# Reshaping a minibinder against an Anaerolineae maleylpyruvate isomerase domain protein

Our target is a maleylpyruvate isomerase N-terminal domain-containing protein from an Anaerolineae bacterium, possibly just one domain of it: MHASDVLMYGHFTFMRTLDLVPADQRTTSGAVGYWSVKDLVAHLASFELVLVEVLQDVVTPCPTPLRDALKADGQAFNDHQVDELRNGWTYERCLEEYLAAHEQVRGLVSDLPAGLLQRTGAIPWYGAQYDLEDLIAYQYYGHKREHSGQVQTFRDRFR

We begin with this 64-residue minibinder: MEEFIETIDILVDIVVRHGPDHPELVDELLELYFRIKPLGAGANAEEVKEELEDLVERVERILQ

Modelled complex:
């Protein structure tokens, strides 16, 4: 699987969906539960940073505090990253963080040693049967597709 | 098997480079990829070939 293409397409579909939202509605509550479109961008920025840690650690073992917190805390991780750490951030600041983290992810994927994407057991915290291709396809393509649909449904309320 | 995977990768690249308007094609290409991946040599080559030929035609239509 060309992981860079899959990452790019998840990114493209999300970014195109963001372009549909009027600037004055980007912080309006209700895109997903209480979360605004800005909150979704903050949420996805935090997930890109988790993937940065995961990609660095599989190449050269290193601390993964965000990945550890995500595994330990589940939805509480999401709430902390969005509602506490990025509370009061502008849409533009969240988007800048997301874009920078996404570029870092793409660079790290481009530099992965051959065959590492298909190494079963490289990410045992995600499941012993899964590899980086599974993680990228489900959590970095499928997850962005899901949120893109939610943003589009939210956008349709203003027609 | 490797030929099917190479074809899937080429088709995904084409759709990605065309733009963001065909996510259903990428969804189906990835579904086929993950179905073939664990089977290795055991995949039913005729069924895979038929599905892949359908996807080739659908991707070709977006290039028109």
């Amino acid at each position: 699987m060309h992981a860079s293409d899959v990452l790019m397409y998840g990114h493209f579909t999300f970014m195109r969906t963001l372009d549909l939202v009027p600037a004055d509605q980007r912080t309006t509550s209700g895109a997903v539960g209480y979360w605004s479109v800005k909150d979704l961008v903050a949420h996805l920025a935090s997930f890109e940073l988790v993937l940065v840690e995961v990609l660095q650690d599989v190449v050269t073992p290193c601390p993964t505090p965000l990945r550890d917190a995500l595994k330990a805390d589940g939805q509480a991780f999401n709430d902390h990253q969005v509602d506490e750490l990025r509370n009061g951030w502008t849409y533009e600041r969240c988007l800048e963080e997301y874009l920078a983290a996404h570029e870092q992810v793409r660079g790290l994927v481009s530099d992965l040693p051959a065959g590492l994407l298909q190494r079963t057991g490289a990410i045992p915290w995600y499941g012993a049967q899964y590899d980086l291709e599974d993680l990228i396809a489900y959590q970095y393509y499928g997850h962005k597709r899901e949120h893109s649909g939610q943003v589009q449904t939210f956008r349709d309320r203003f027609r | 098997m490797e030929e099917f995977i190479e074809t899937i990768d080429i088709l995904v690249d084409i759709v990605v480079r065309h733009g963001p308007d065909h996510p259903e094609l990428v969804d189906e290409l990835l579904e086929l990829y993950f179905r073939i991946k664990p089977l290795g040599a055991g995949a039913n080559a005729e069924e895979v070939k038929e599905e892949l030929e359908d996807l080739v035609e659908r991707v070709e239509r977006i290039l028109q």

Let's look at the site. The binder's first helix lies against the target's N-terminal residues, from M1 to Y9. A connecting loop passes target Y9, F12 and R16. The second helix runs from target Y141 and R145 toward an acidic patch, D131, E133 and D134.

All the structures and binding effects we discuss are computed, and none is measured at the bench. Every replacement is made in the binder, and each trial is compared with the best design so far, which we call the template.

## Trial 1: D27E and Y33N

According to the prediction, replacing D with E at position 27 and Y with N at position 33 makes the binder much worse at holding the target. In the template, D27 hydrogen-bonds to target Y141 and forms a salt bridge with R145, while Y33 packs and hydrogen-bonds against target M1 and E133. The variant cannot be placed reliably. A longer acid may fit poorly, or asparagine may lack the ring's reach. We keep the template.

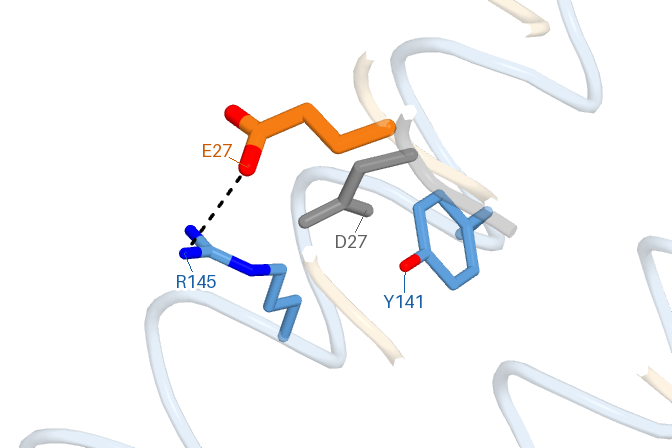
D to E at position 27 beside target Y141 and R145, with the old side chain gray, the new one orange and target residues blue. Each close-up shows one of several predicted models, with close polar atoms joined by dashes; a bond that most other predictions lack is treated as absent in the text.

## Trial 2: D9N

Under D to N at position 9, the interface is expected to become neither stronger nor weaker. Both residues rest against target M1 and H2, and binder D13 picks up a hydrogen bond to H2. The charge at position 9 seems dispensable, and the template stands.

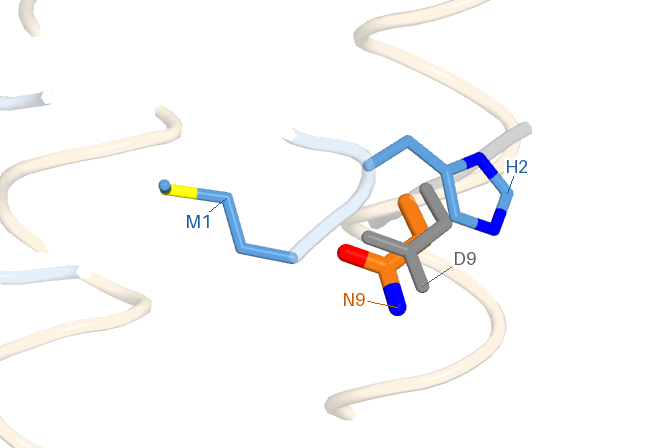
D to N at position 9, with target M1 and H2.

## Trial 3: V26F and F34Q

Now take V to F at position 26 with F to Q at position 34: predicted binding is enhanced. Valine touches target Y9 and Y141, and phenylalanine extends that contact to M1 and V6. Meanwhile Q34 gives up the old ring's packing against target M1, E133, D134 and A137, only grazing the last three. Plausibly an aromatic ring does more among nonpolar side chains than beside acids, though we cannot separate the two replacements. This is our new template.

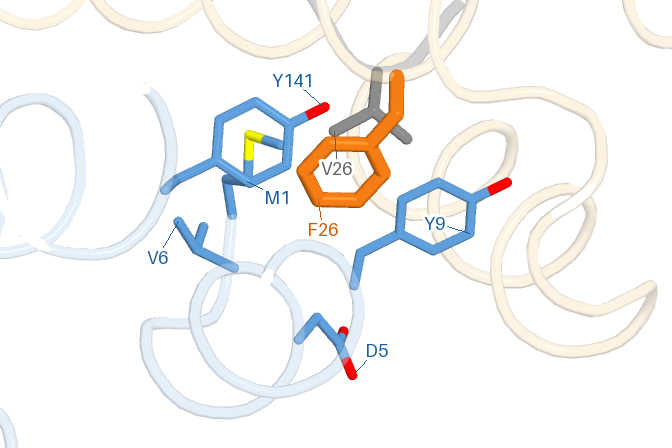
V to F at position 26, with target M1, D5, V6, Y9 and Y141.

## Trial 4: V15W and Y33S

The computed outcome of V to W at position 15 and Y to S at position 33 is a severely destabilized complex. V15 normally leans on target Y9, and Y33 spans target M1 and E133. No trustworthy arrangement emerges for the variant. Tryptophan may be too bulky, and serine is probably too short to do tyrosine's job. Neither is kept.

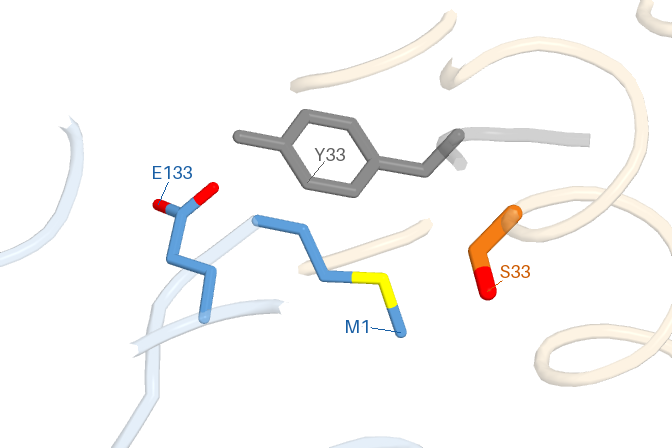
Y to S at position 33, laid onto the template's pose, with target M1 and E133.

## Trial 5: P20M and F26A

The variant with P to M at position 20 and F to A at position 26 shows sharply reduced predicted binding. P20 sits against target F12 and R16, and F26 fills the space among target M1, V6, Y9 and Y141. Without them, the binder's position is uncertain. Alanine would leave that space largely empty, a likely cause, although the loop changes too. We discard both.

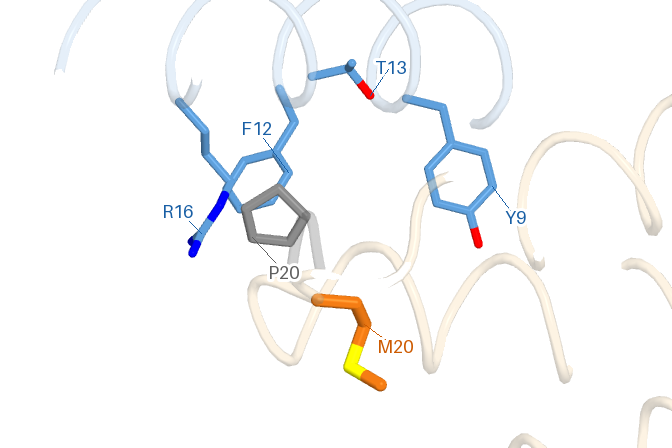
P to M at position 20, with target Y9, F12, T13 and R16.

## Trial 6: D9N and V16A

With D to N at position 9 and V to A at position 16, predicted affinity falls steeply. Position 9 loses the hydrogen bond it makes in this template to the backbone of target M1. Alanine still meets target D5 but no longer reaches M8, and binder F26 slips off M1. Since N9 alone is neutral in trial 2, suspicion falls on the lost valine. The template stays.

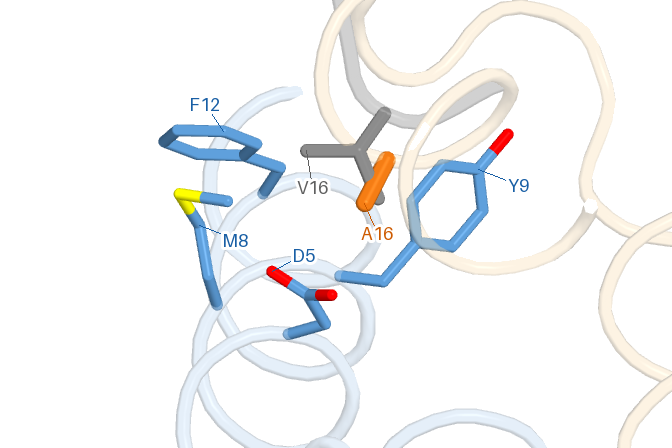
V to A at position 16, with target D5, M8, Y9 and F12.

## Trial 7: G19A

According to the prediction, G to A at position 19 leaves the binder far less able to hold the target. The backbone hydrogen bond from this loop position to target Y9 disappears. Binder V15 also leaves Y9, and binder P20 and D21 let go of target R16. Glycine can adopt backbone angles that other residues resist, so one methyl group may disturb the whole loop. We keep glycine.

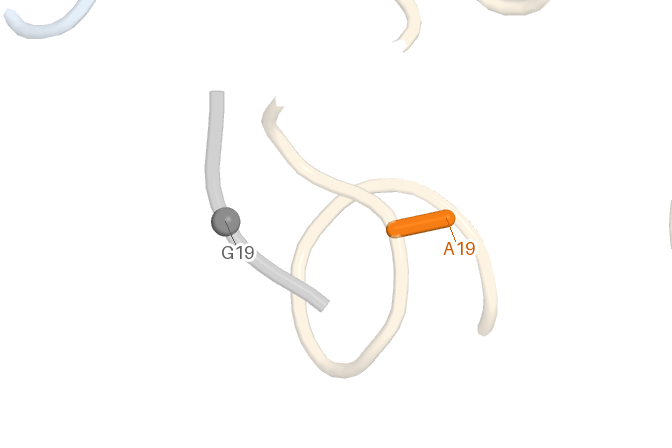
G to A at position 19, with the old binder laid onto the new pose and no target residue close enough to draw.

## Trial 8: V12L and L30Q

Under V to L at position 12 and L to Q at position 30, the modelled interface becomes much weaker. V12 packs against target M1 and D5, and L30 against M1, V6, A137 and Y141. Their successors make only glancing contact, the binder shifts, and its hydrogen bonds from D9 and G19 break. Leucine may crowd the first site, while glutamine brings a polar group to a greasy surface. Both are dropped.

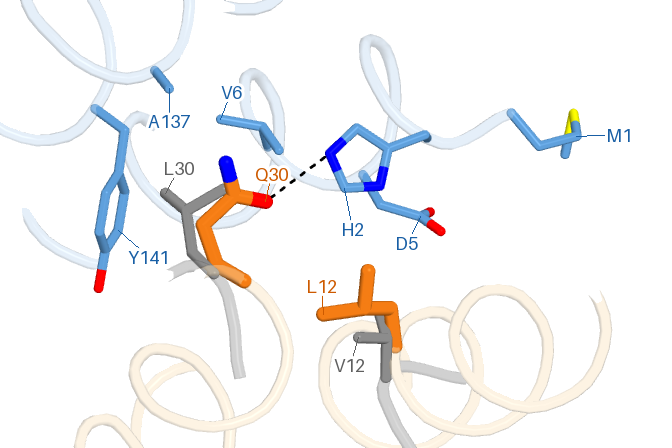
V to L at position 12 and L to Q at position 30, with target M1, H2, D5, V6, A137 and Y141.

## Trial 9: D9N and V12G

Consider D to N at position 9 with V to G at position 12: computed binding is enhanced. N9 preserves the hydrogen bond to target M1's backbone and adds contact with H2. G12 hardly meets target M1 or D5, but binder I8 now reaches M1, and V16 regains target Y9. Removing bulk may let the helix settle better, although glycine is never tested alone. The pair enters the template.

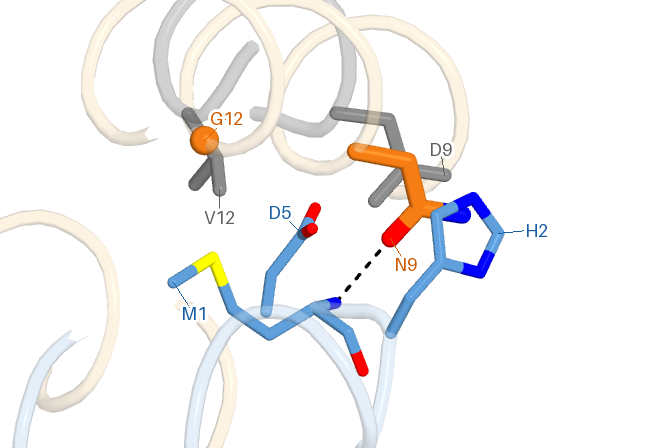
D to N at position 9 and V to G at position 12, with target M1, H2 and D5.

## Trial 10: E57R

The predicted outcome of E to R at position 57 is an essentially unchanged complex. Neither side chain on this third helix makes lasting contact with the target, which probably explains why reversing the charge matters so little. We retain E57.

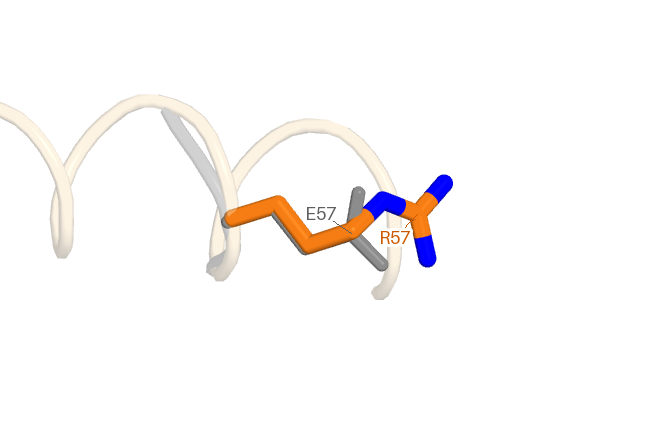
E to R at position 57, with no target residue close enough to draw.

## Trial 11: G19A and L29Q

The variant with G to A at position 19 and L to Q at position 29 shows greatly reduced binding in the prediction. G19 hydrogen-bonds to target Y9 and L29 packs against target M1, but the variant has no dependable placement. Alanine is already costly alone, so we learn little about glutamine. The template is unchanged.

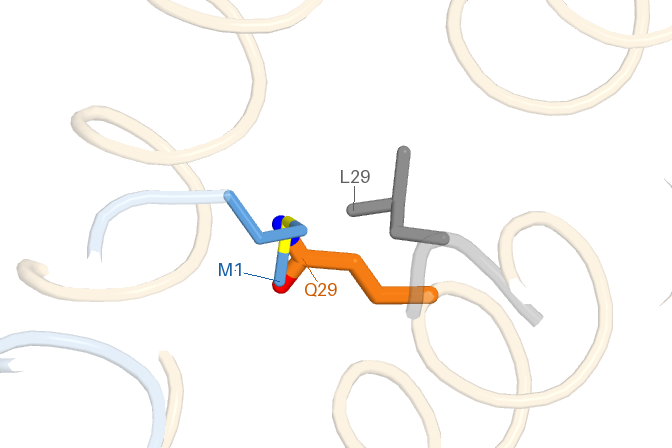
L to Q at position 29, laid onto the template's pose, with target M1.

## Trial 12: I8V and Y33E

With I to V at position 8 and Y to E at position 33, expected affinity drops heavily. Both original residues touch target M1, and Y33 also hydrogen-bonds to target E133. The variant's docking is unresolved. Glutamate would remove the ring and put one acid beside another, though the shorter valine may contribute. We keep neither.

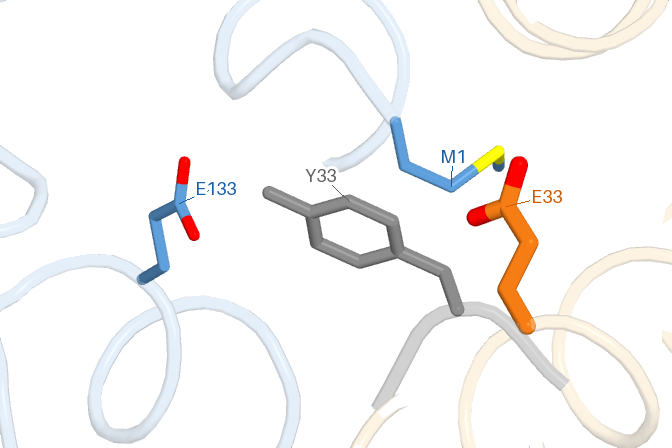
Y to E at position 33, laid onto the template's pose, with target M1 and E133.

## Trial 13: P38H

According to the prediction, P to H at position 38 makes the binder better at holding the target. Proline has no consistent contact, whereas histidine hydrogen-bonds to target D134. A donor suits this acidic patch, and removing proline may also ease strain in the second helix. H38 joins the template.

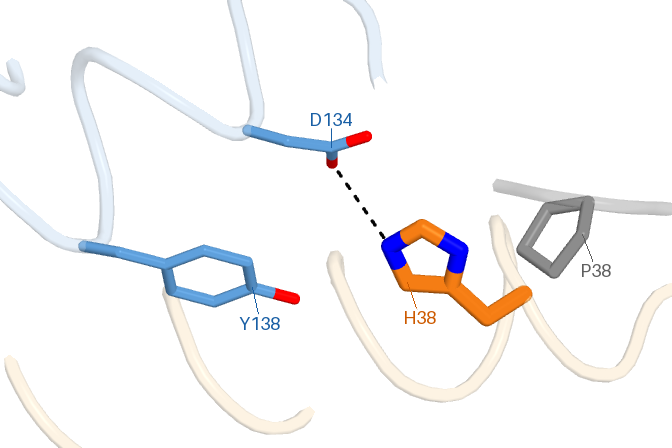
P to H at position 38, with target D134 and Y138.

## Trial 14: G19Y and K37I

Under G to Y at position 19 and K to I at position 37, the interface is predicted to become far weaker. Y19 retains the backbone hydrogen bond to target Y9, while binder P20 trades packing against target R16 for backbone hydrogen bonds. Isoleucine abandons lysine's salt bridges to target D131, E133 and D134. That lost charge is a plausible cause, but so is losing glycine. We keep the template.

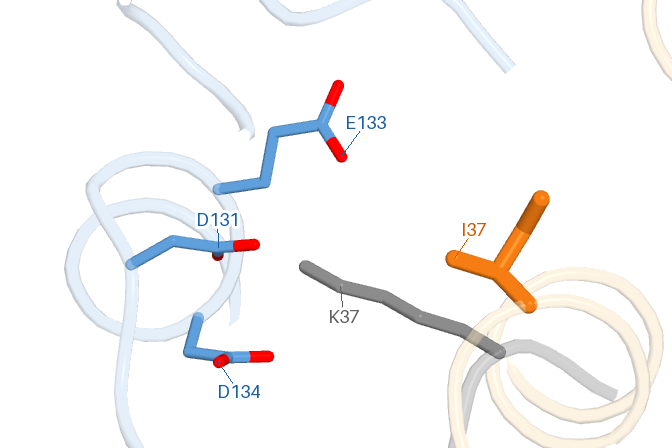
K to I at position 37, with target D131, E133 and D134.

## Trial 15: V15M and P20Y

Take V to M at position 15 with P to Y at position 20: modelled binding is roughly preserved. Methionine meets target Y9 as valine does. Where proline packs against target F12 and R16, tyrosine covers M8, Y9 and F12 and makes a backbone hydrogen bond with R16. Binder V16 and G19 lose their contacts with Y9, so gains and losses may cancel. Neither replacement is adopted.

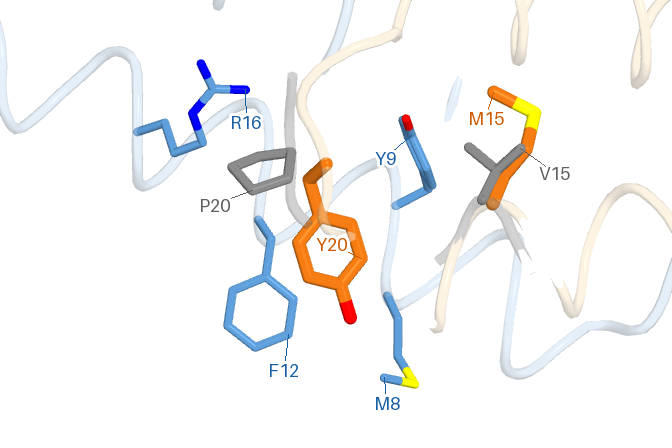
V to M at position 15 and P to Y at position 20, with target M8, Y9, F12 and R16.

## Trial 16: P20I

The computed outcome of P to I at position 20 is a complex about as stable as before. Packing against target F12 and R16 goes, but I20 takes over G19's backbone hydrogen bond to target Y9, and binder D21 settles against R16. The loop apparently has more than one workable grip. The template stands.

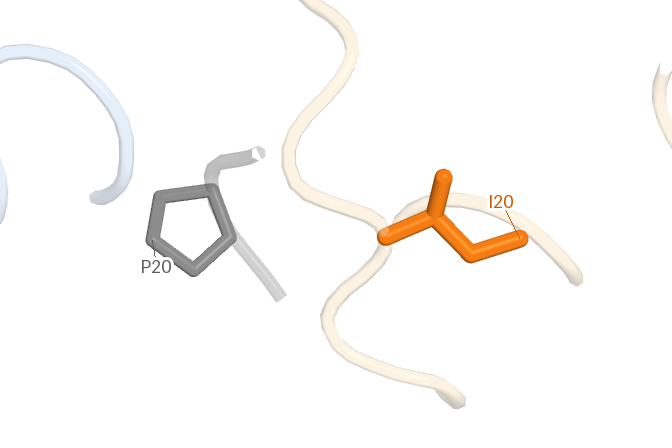
P to I at position 20, with the old binder laid onto the new pose and no target residue close enough to draw.

## What this target wants

The best design comes from trial 13 and carries N9, G12, F26, Q34 and H38: MEEFIETINILGDIVVRHGPDHPELFDELLELYQRIKHLGAGANAEEVKEELEDLVERVERILQ

Its predicted binding is far better than the starting design's, and its interface is modelled with confidence.

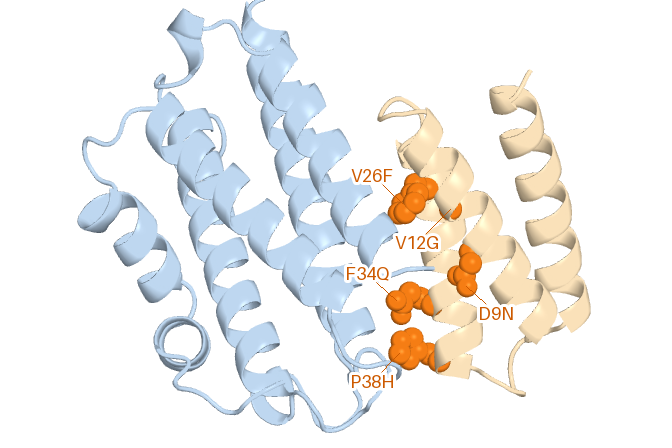
The whole final complex, target pale blue and binder pale orange, with side chains that differ from the start as orange spheres.

The predictions favor a nonpolar core around target M1, V6, Y9 and Y141, supplied by binder F26 and L30, with I8, V16 and L29 alongside. They favor tyrosine at 33, spanning target M1 and E133. Around that core, they favor complementary polar groups: binder D27 for target Y141 and R145, D21 for R16, and K37 and H38 for the acidic patch. Glycine is preferred at 19 and, paired with N9, at 12. Binder positions 20 and 57 allow some variation.

The predictions argue against shrinking binder positions 16 or 26, making 30 polar, removing the ring at 33 or the charge at 37, and adding a side chain at 19. Only that last warning rests on a replacement tested alone; the others are inferred from pairs.